Q: The target is a bacterial nucleotidyltransferase domain-containing protein: MDKRTILNIAQKYINIVSEKYIIEKAFLFGSFAKRKEKKHSDIDIAIVLMNISDFFKVQLDLMKLRRRVDLRIEPHLFSIEDFNETNPLASKIMKTGVELKIKSTTAQQSA

The starting binder is a 113-residue nanobody: QVQLVESGGGLVQPGRSLRLSCAASGYSVSLFDNAWYRQAPGKQRELVASILRSGYTDYADSVKGRFTISRDNGKNTVYLQMNSLKPEDTAVYYCNVFNSGYWGQGTQVTVSS

Where do they meet?

A: Every structure here is a computer model, and every binding effect is predicted from those models rather than measured. Numbering is sequential along each chain, with no antibody scheme. The binder's CDR1 and CDR3 loops gather around the target's helical Phe55 and Phe56, and CDR3 extends to target Phe78, Asp82 and Asn87. CDR2 spans a target strand bearing Glu74 and His76 and a helix bearing Leu89 and Lys92. This nanobody is the first baseline, and all substitutions are in the binder.

Q: Is p.Asp58Val + p.Asn99Ser expected to enhance or reduce affinity?

A: It is expected to enhance it. In CDR2, Asp58 only grazes the target, whereas valine settles against the nonpolar target Pro88 and Leu89. In CDR3, Ser99 trades asparagine's hydrogen bond to target Asn87 for bonds to Asp82 and the Ser79 backbone, and adds packing on target Phe55. Either change could explain the gain, and both enter the baseline.

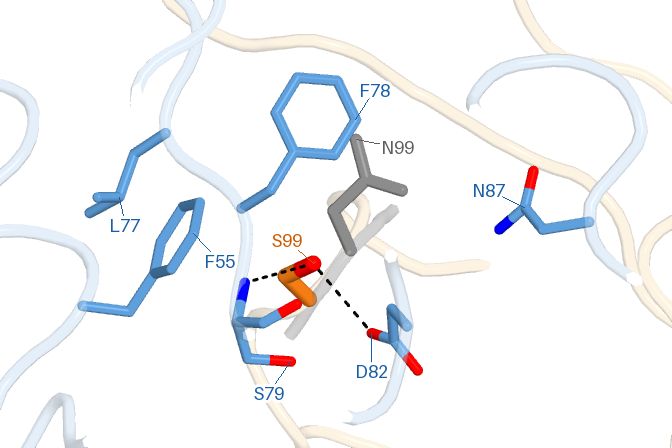
The p.Asn99Ser site, with the old side chain gray, the new one orange, and target residues including Phe78, Ser79 and Asp82 blue. Here and below, any dashes link polar atoms that lie close in one sampled model; the text goes by what most predictions agree on, which may be fewer bonds.

Q: Would p.Leu52Ser + p.Ser54Asp + p.Phe98Tyr be a step backward?

A: Yes, predicted binding worsens greatly. In the baseline, Leu52 covers target Phe29, His76 and Leu89, Phe98 meets target Phe78, Asn87 and Leu89, and Ser54 is peripheral. Losing leucine's hydrophobic surface may hurt, but the variant has no reliable pose in which to check.

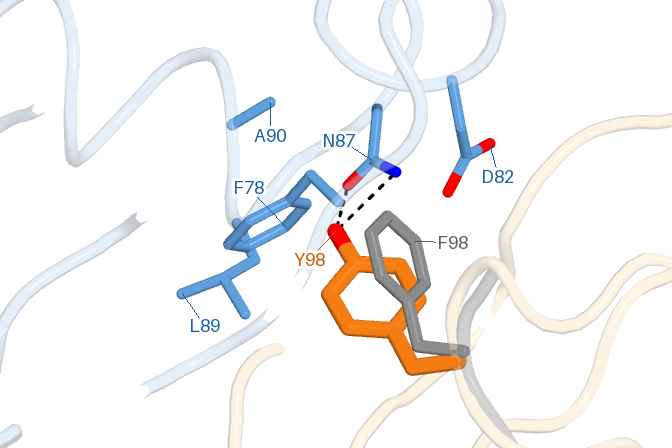
Binder p.Phe98Tyr beside target Phe78, Asn87 and Leu89.

Q: Would p.Phe98Ile disrupt binding?

A: No, it greatly enhances predicted binding and joins the baseline. Isoleucine keeps the contact with target Phe78 and gives up those with Asn87 and Leu89. Lost contacts don't explain a gain, though a smaller, branched side chain may let CDR3 seat more comfortably than a ring does.

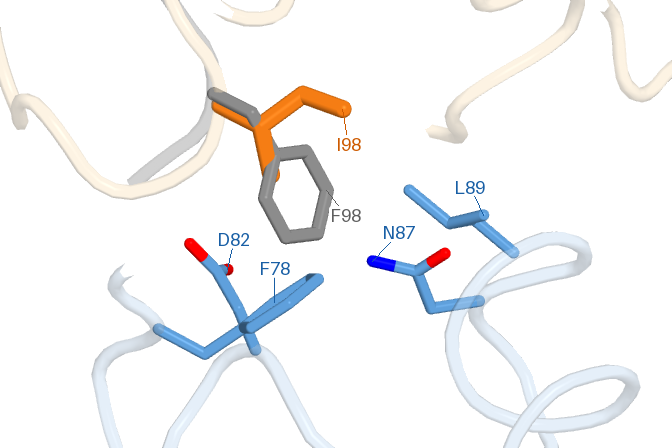
Binder p.Phe98Ile with target Phe78, Asp82, Asn87 and Leu89.

Q: Rate p.Arg53Lys + p.Tyr59Ile as positive, negative or null for affinity.

A: Null, most likely, by prediction, so the baseline stays. In CDR2, lysine preserves arginine's positive charge and salt bridge to target Glu74, and also contacts target His76 and the Pro75 backbone. Position 59 loses only a glancing touch on target Pro88, which binder Ala60 now meets.

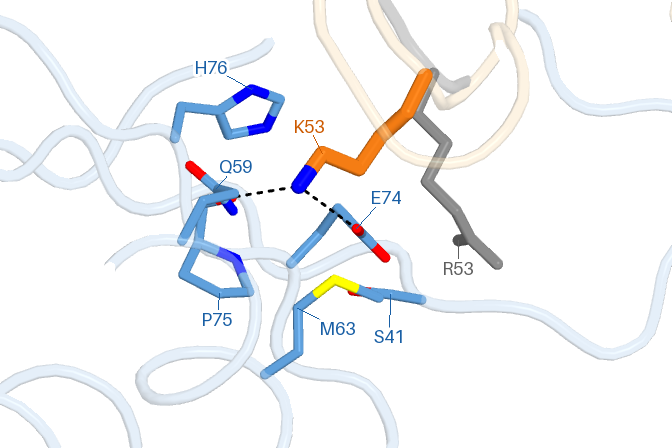
Binder p.Arg53Lys near target Glu74, Pro75 and His76.

Q: Is p.Ser99Lys + p.Ser100Asp expected to raise or lower affinity?

A: It is expected to lower it sharply, and no dependable pose emerges. Baseline Ser99 hydrogen-bonds to target Ser79 and Asp82, while Ser100 lies against target Phe55 and Phe56. Lysine may be too long for the first spot, and aspartate's charge may suit the second poorly.

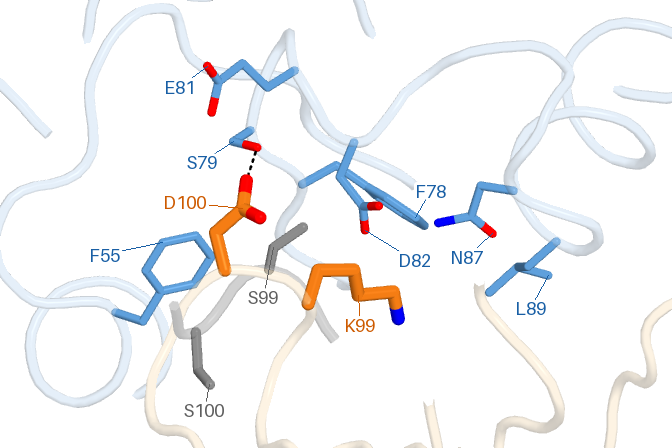
Binder p.Ser99Lys + p.Ser100Asp among target Phe55, Phe78, Ser79 and Asp82.

Q: Would p.Tyr27Trp + p.Phe32Met + p.Ser99Asp set the binder back?

A: Yes, modelled binding is far worse. In CDR1, Trp27 keeps target Phe56 and adds Leu60, but Met32 loses the old ring's packing on target Phe55, Phe56, Gln59 and Leu60. Asp99 still bonds to the target Ser79 backbone, yet puts a negative charge beside target Asp82. Lost packing and repulsion are both plausible causes.

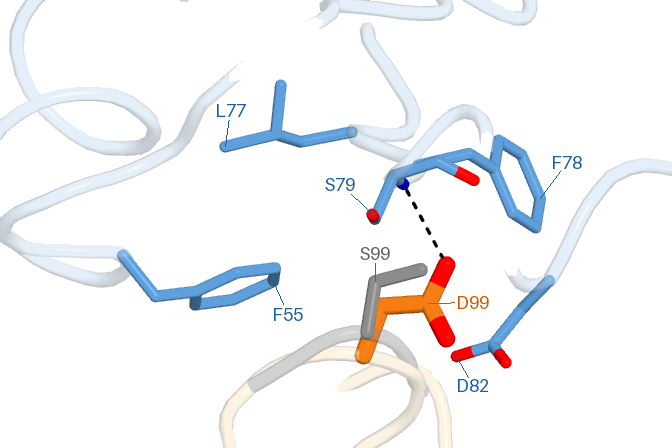
Binder p.Ser99Asp beside target Phe78, Ser79 and Asp82.

Q: Would p.Ser54Glu + p.Ile98Phe + p.Ser100Arg disrupt binding?

A: Yes, severely, in the prediction. Position 54, previously free of steady contacts, brings an acid near the target's acidic Asp42 and Glu74. Phe98 loses isoleucine's hold on target Phe78, and Arg100 leaves target Phe55 and Phe56, bonding through its backbone to Asn87. The whole pose shifts, so blame is hard to assign.

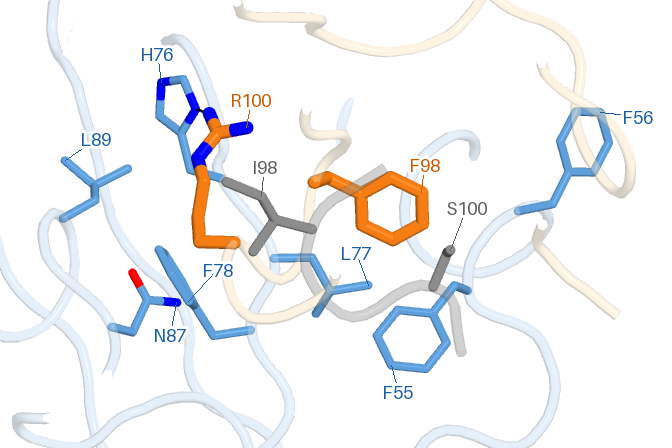
Binder p.Ile98Phe + p.Ser100Arg with target Phe55, Phe56, Phe78 and Asn87.

Q: Is p.Leu52Ile + p.Gly55Asp positive, negative or null for affinity?

A: Most likely null, as computed, and neither is kept. Isoleucine covers the same target Phe29, His76 and Leu89 as leucine, consistent with their similar size and hydrophobicity. Asp55 merely brushes target Lys38, where glycine has no steady contact.

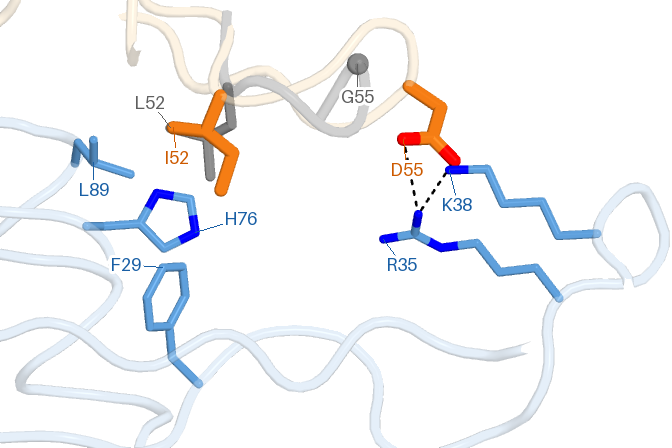
Binder p.Leu52Ile + p.Gly55Asp near target Phe29, Lys38, His76 and Leu89.

Q: Is p.Asp33Tyr + p.Ser99Phe + p.Ser100Lys expected to enhance or reduce affinity?

A: It is expected to reduce it greatly. In CDR1, Tyr33 exchanges a hydrogen bond to target His76 for packing on Leu89. Phe99 touches target Phe55 and Leu77 but forfeits serine's hydrogen bonds. Lys100 gains a salt bridge to target Glu81, apparently too little to compensate.

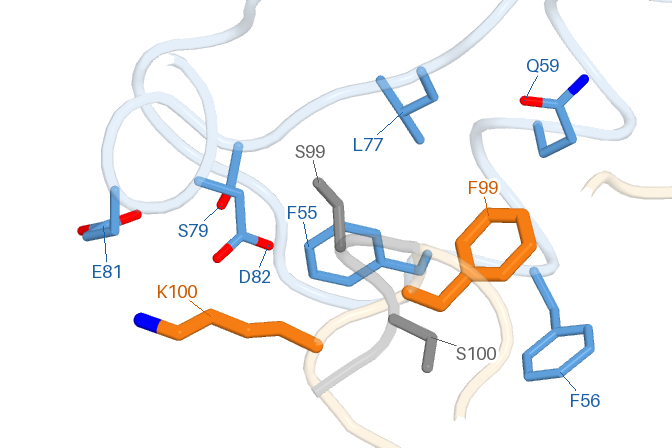
Binder p.Ser99Phe + p.Ser100Lys beside target Phe55, Leu77, Glu81 and Asp82.

Q: Would p.Val58Leu be a step backward?

A: Yes, predicted binding worsens. Leucine retains valine's contacts with target Pro88 and Leu89 and also reaches Lys92, so no lost contact explains it. The longer side chain may simply fit less well against this helix.

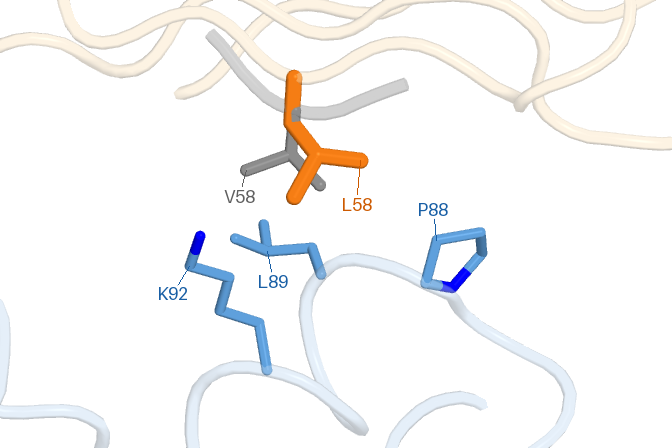
Binder p.Val58Leu against target Pro88, Leu89 and Lys92.

Q: Would p.Ile98Phe + p.Ser99Ile disturb binding?

A: Yes, computed binding falls steeply. Position 98 moves from target Phe78 to Phe55. Ile99 rests on target Phe78, but it has no hydroxyl, and the bonds to target Ser79 and Asp82 disappear. Binder Leu52 also loses target Leu89, suggesting that extra bulk in CDR3 is felt in CDR2.

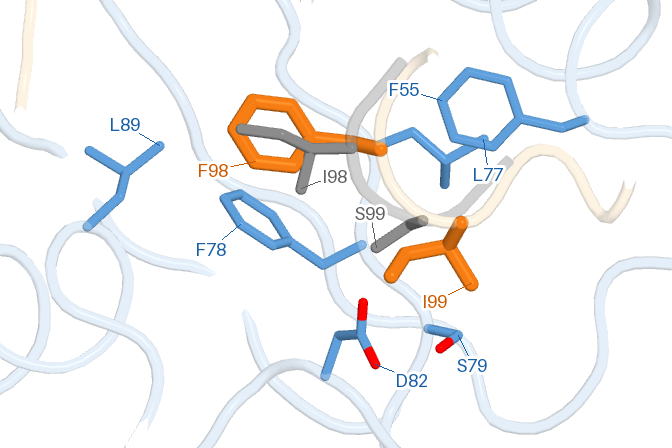
Binder p.Ile98Phe + p.Ser99Ile among target Phe55, Phe78, Ser79 and Asp82.

Q: How does p.Leu52Met + p.Tyr59Gly + p.Ile98Tyr rate for affinity?

A: Strongly negative, the prediction says. Met52 keeps target His76 but loses Phe29 and Leu89, and Gly59 drops a faint contact with target Pro88. Tyr98 adds target Leu89 to Phe78, while binder Asp33, Val58 and Val97 each lose some packing. No single substitution can be blamed.

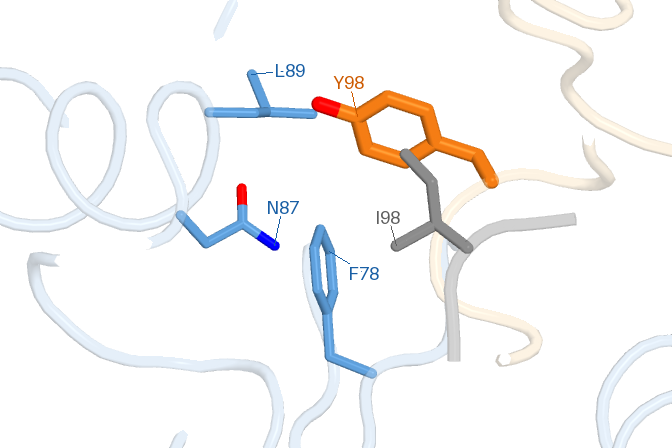
Binder p.Ile98Tyr with target Phe78, Asn87 and Leu89.

Q: Is p.Asp33Thr + p.Ser54Glu + p.Val97Trp expected to strengthen or weaken binding?

A: It is expected to weaken it greatly, and the binder cannot be placed with confidence. Baseline Asp33 bonds to target His76, Ser54 has no steady partner, and Val97 sits on target Phe55 and Phe56. Tryptophan might crowd those rings, but no new contacts are available to confirm that.

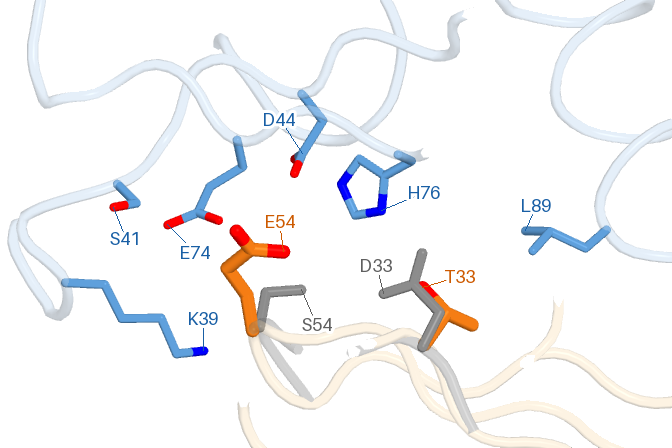
Binder p.Asp33Thr + p.Ser54Glu, overlaid on the baseline pose, near target Lys39, Glu74 and His76.

Q: Would p.Tyr27Ile + p.Asp33Leu + p.Val58Phe lose ground?

A: Yes, predicted binding is much worse. Ile27 still meets target Phe56. Leu33 replaces the hydrogen bond to target His76 with packing on Phe78 and Leu89, and Phe58 adds target Lys92 to valine's contacts. The missing bond may matter, as may bulk at 58, echoing leucine there.

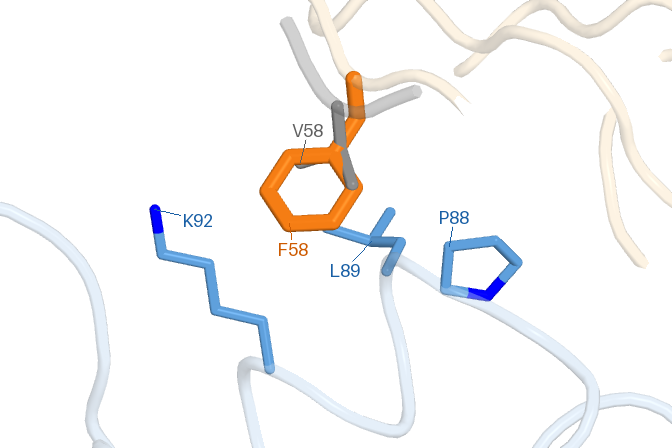
Binder p.Val58Phe against target Pro88, Leu89 and Lys92.

Q: Would p.Tyr59His disrupt binding?

A: No, modelled binding looks undisturbed, and the baseline stays. Either ring only skims target Pro88, which suggests this side chain contributes little.

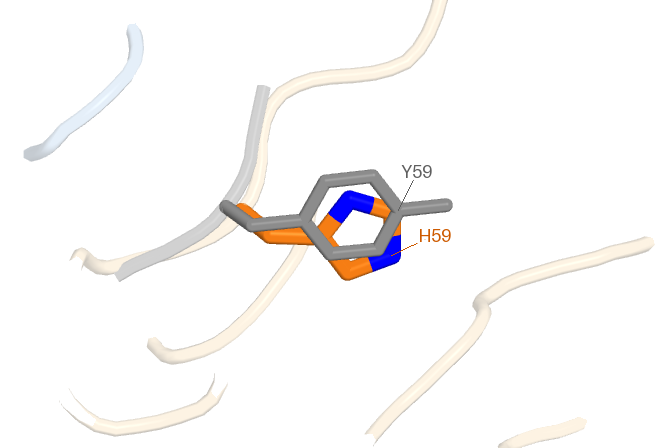
Binder p.Tyr59His, with no target residue close enough to draw.

Q: Rate p.Val29Ile + p.Phe32Tyr + p.Tyr56Ala for affinity.

A: Positive, most likely, by prediction, and all three enter the baseline. Position 29 has no steady contact before or after. Binder Tyr32 keeps a ring on target Phe55, Phe56 and Gln59, though not Leu60. Tyr56 only grazes target Lys92, whereas Ala56 meets the target's own Phe32. Binder Leu52 also moves onto that ring from target Phe29 and His76, and binder Val58 gains target Lys92. Removing bulk may let CDR2 resettle, but no substitution is tested alone.

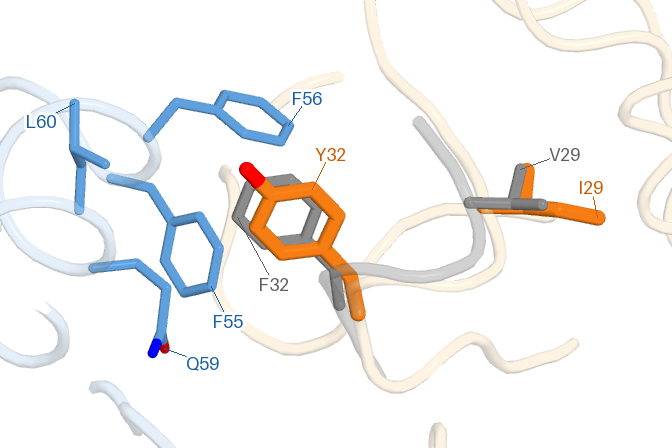
Binder p.Val29Ile + p.Phe32Tyr with target Phe55, Phe56, Gln59 and Leu60.

Q: Is p.Tyr32Ala + p.Ser54Asp + p.Ser99Ala expected to enhance or reduce affinity?

A: It is expected to reduce it sharply, leaving no trustworthy pose. The alanines remove the ring that covers target Phe55 and Phe56 and the hydroxyl beside target Ser79 and Asp82. Either loss could matter, as could the new charge at the previously unengaged position 54.

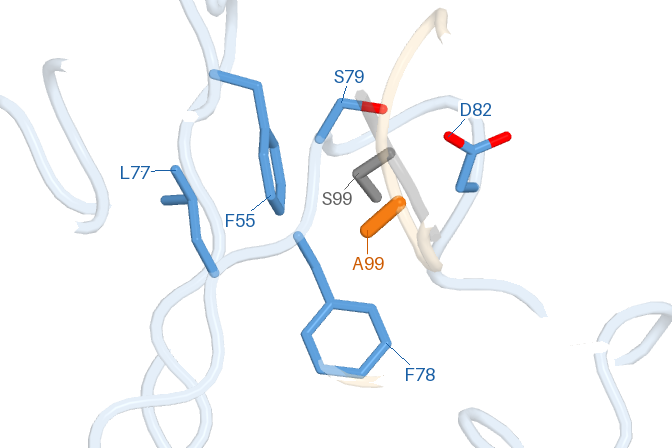
Binder p.Ser99Ala beside target Phe55, Phe78, Ser79 and Asp82.

Q: Would p.Ile98Phe alone be a step backward?

A: Yes, predicted binding worsens greatly. The ring lies on target Leu89 and loses isoleucine's contact with Phe78. Both side chains are hydrophobic, so shape probably makes the difference.

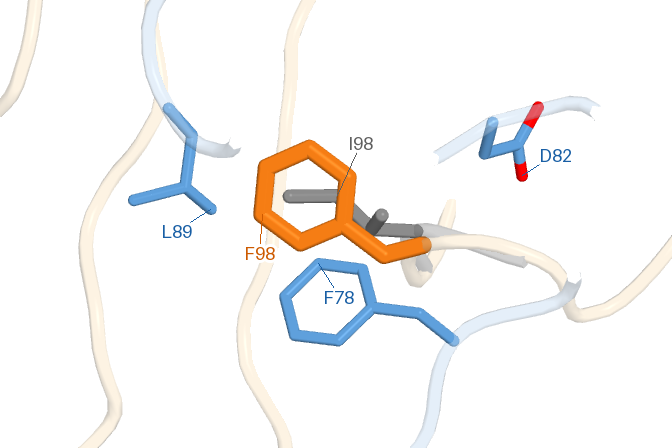
Binder p.Ile98Phe with target Phe78, Asp82 and Leu89.

Q: Which design is best overall?

A: The one carrying p.Val29Ile + p.Phe32Tyr + p.Tyr56Ala + p.Asp58Val + p.Phe98Ile + p.Asn99Ser. It is predicted to bind far better than the start, with a confidently modelled interface.

Its sequence is: QVQLVESGGGLVQPGRSLRLSCAASGYSISLYDNAWYRQAPGKQRELVASILRSGATVYADSVKGRFTISRDNGKNTVYLQMNSLKPEDTAVYYCNVISSGYWGQGTQVTVSS

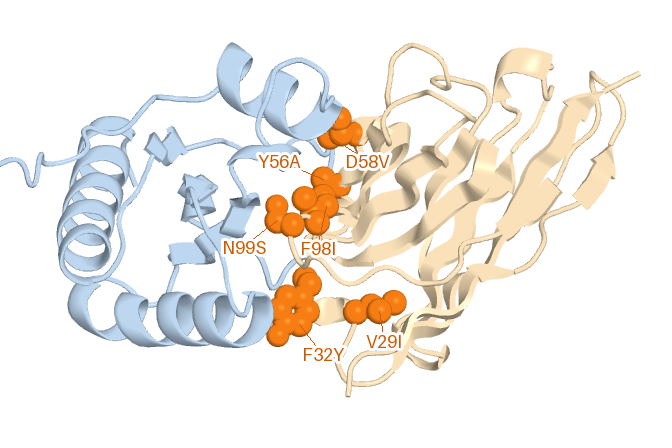
The whole complex, with the target pale blue, the binder pale orange, and side chains that differ from the start as orange spheres.

Q: What does this target want from a binder?

A: The predictions favor a compact CDR3. The clearest case is Ile98 on target Phe78, which beats phenylalanine in single substitutions in both directions. Beside it, small, polar Ser99 bonds to target Ser79 and Asp82. Binder Val97, Ser100 and an aromatic ring at 32 cover target Phe55 and Phe56, with binder Val2, Tyr27 and Tyr102 also on the latter.

Along the strand, the favored designs keep Asp33 bonded to target His76 and a positive residue at 53 for target Glu74. Elsewhere in CDR2 they use modest nonpolar side chains: leucine or isoleucine at 52, alanine at 56, and valine at 58 against target Pro88 and Leu89.

The predictions argue against rings at 98 and side chains larger than valine at 58. Bulk or charge at 99 and 100, acids at 54, replacing Asp33 and removing the ring at 32 also look worth avoiding, though that evidence comes only from combined substitutions.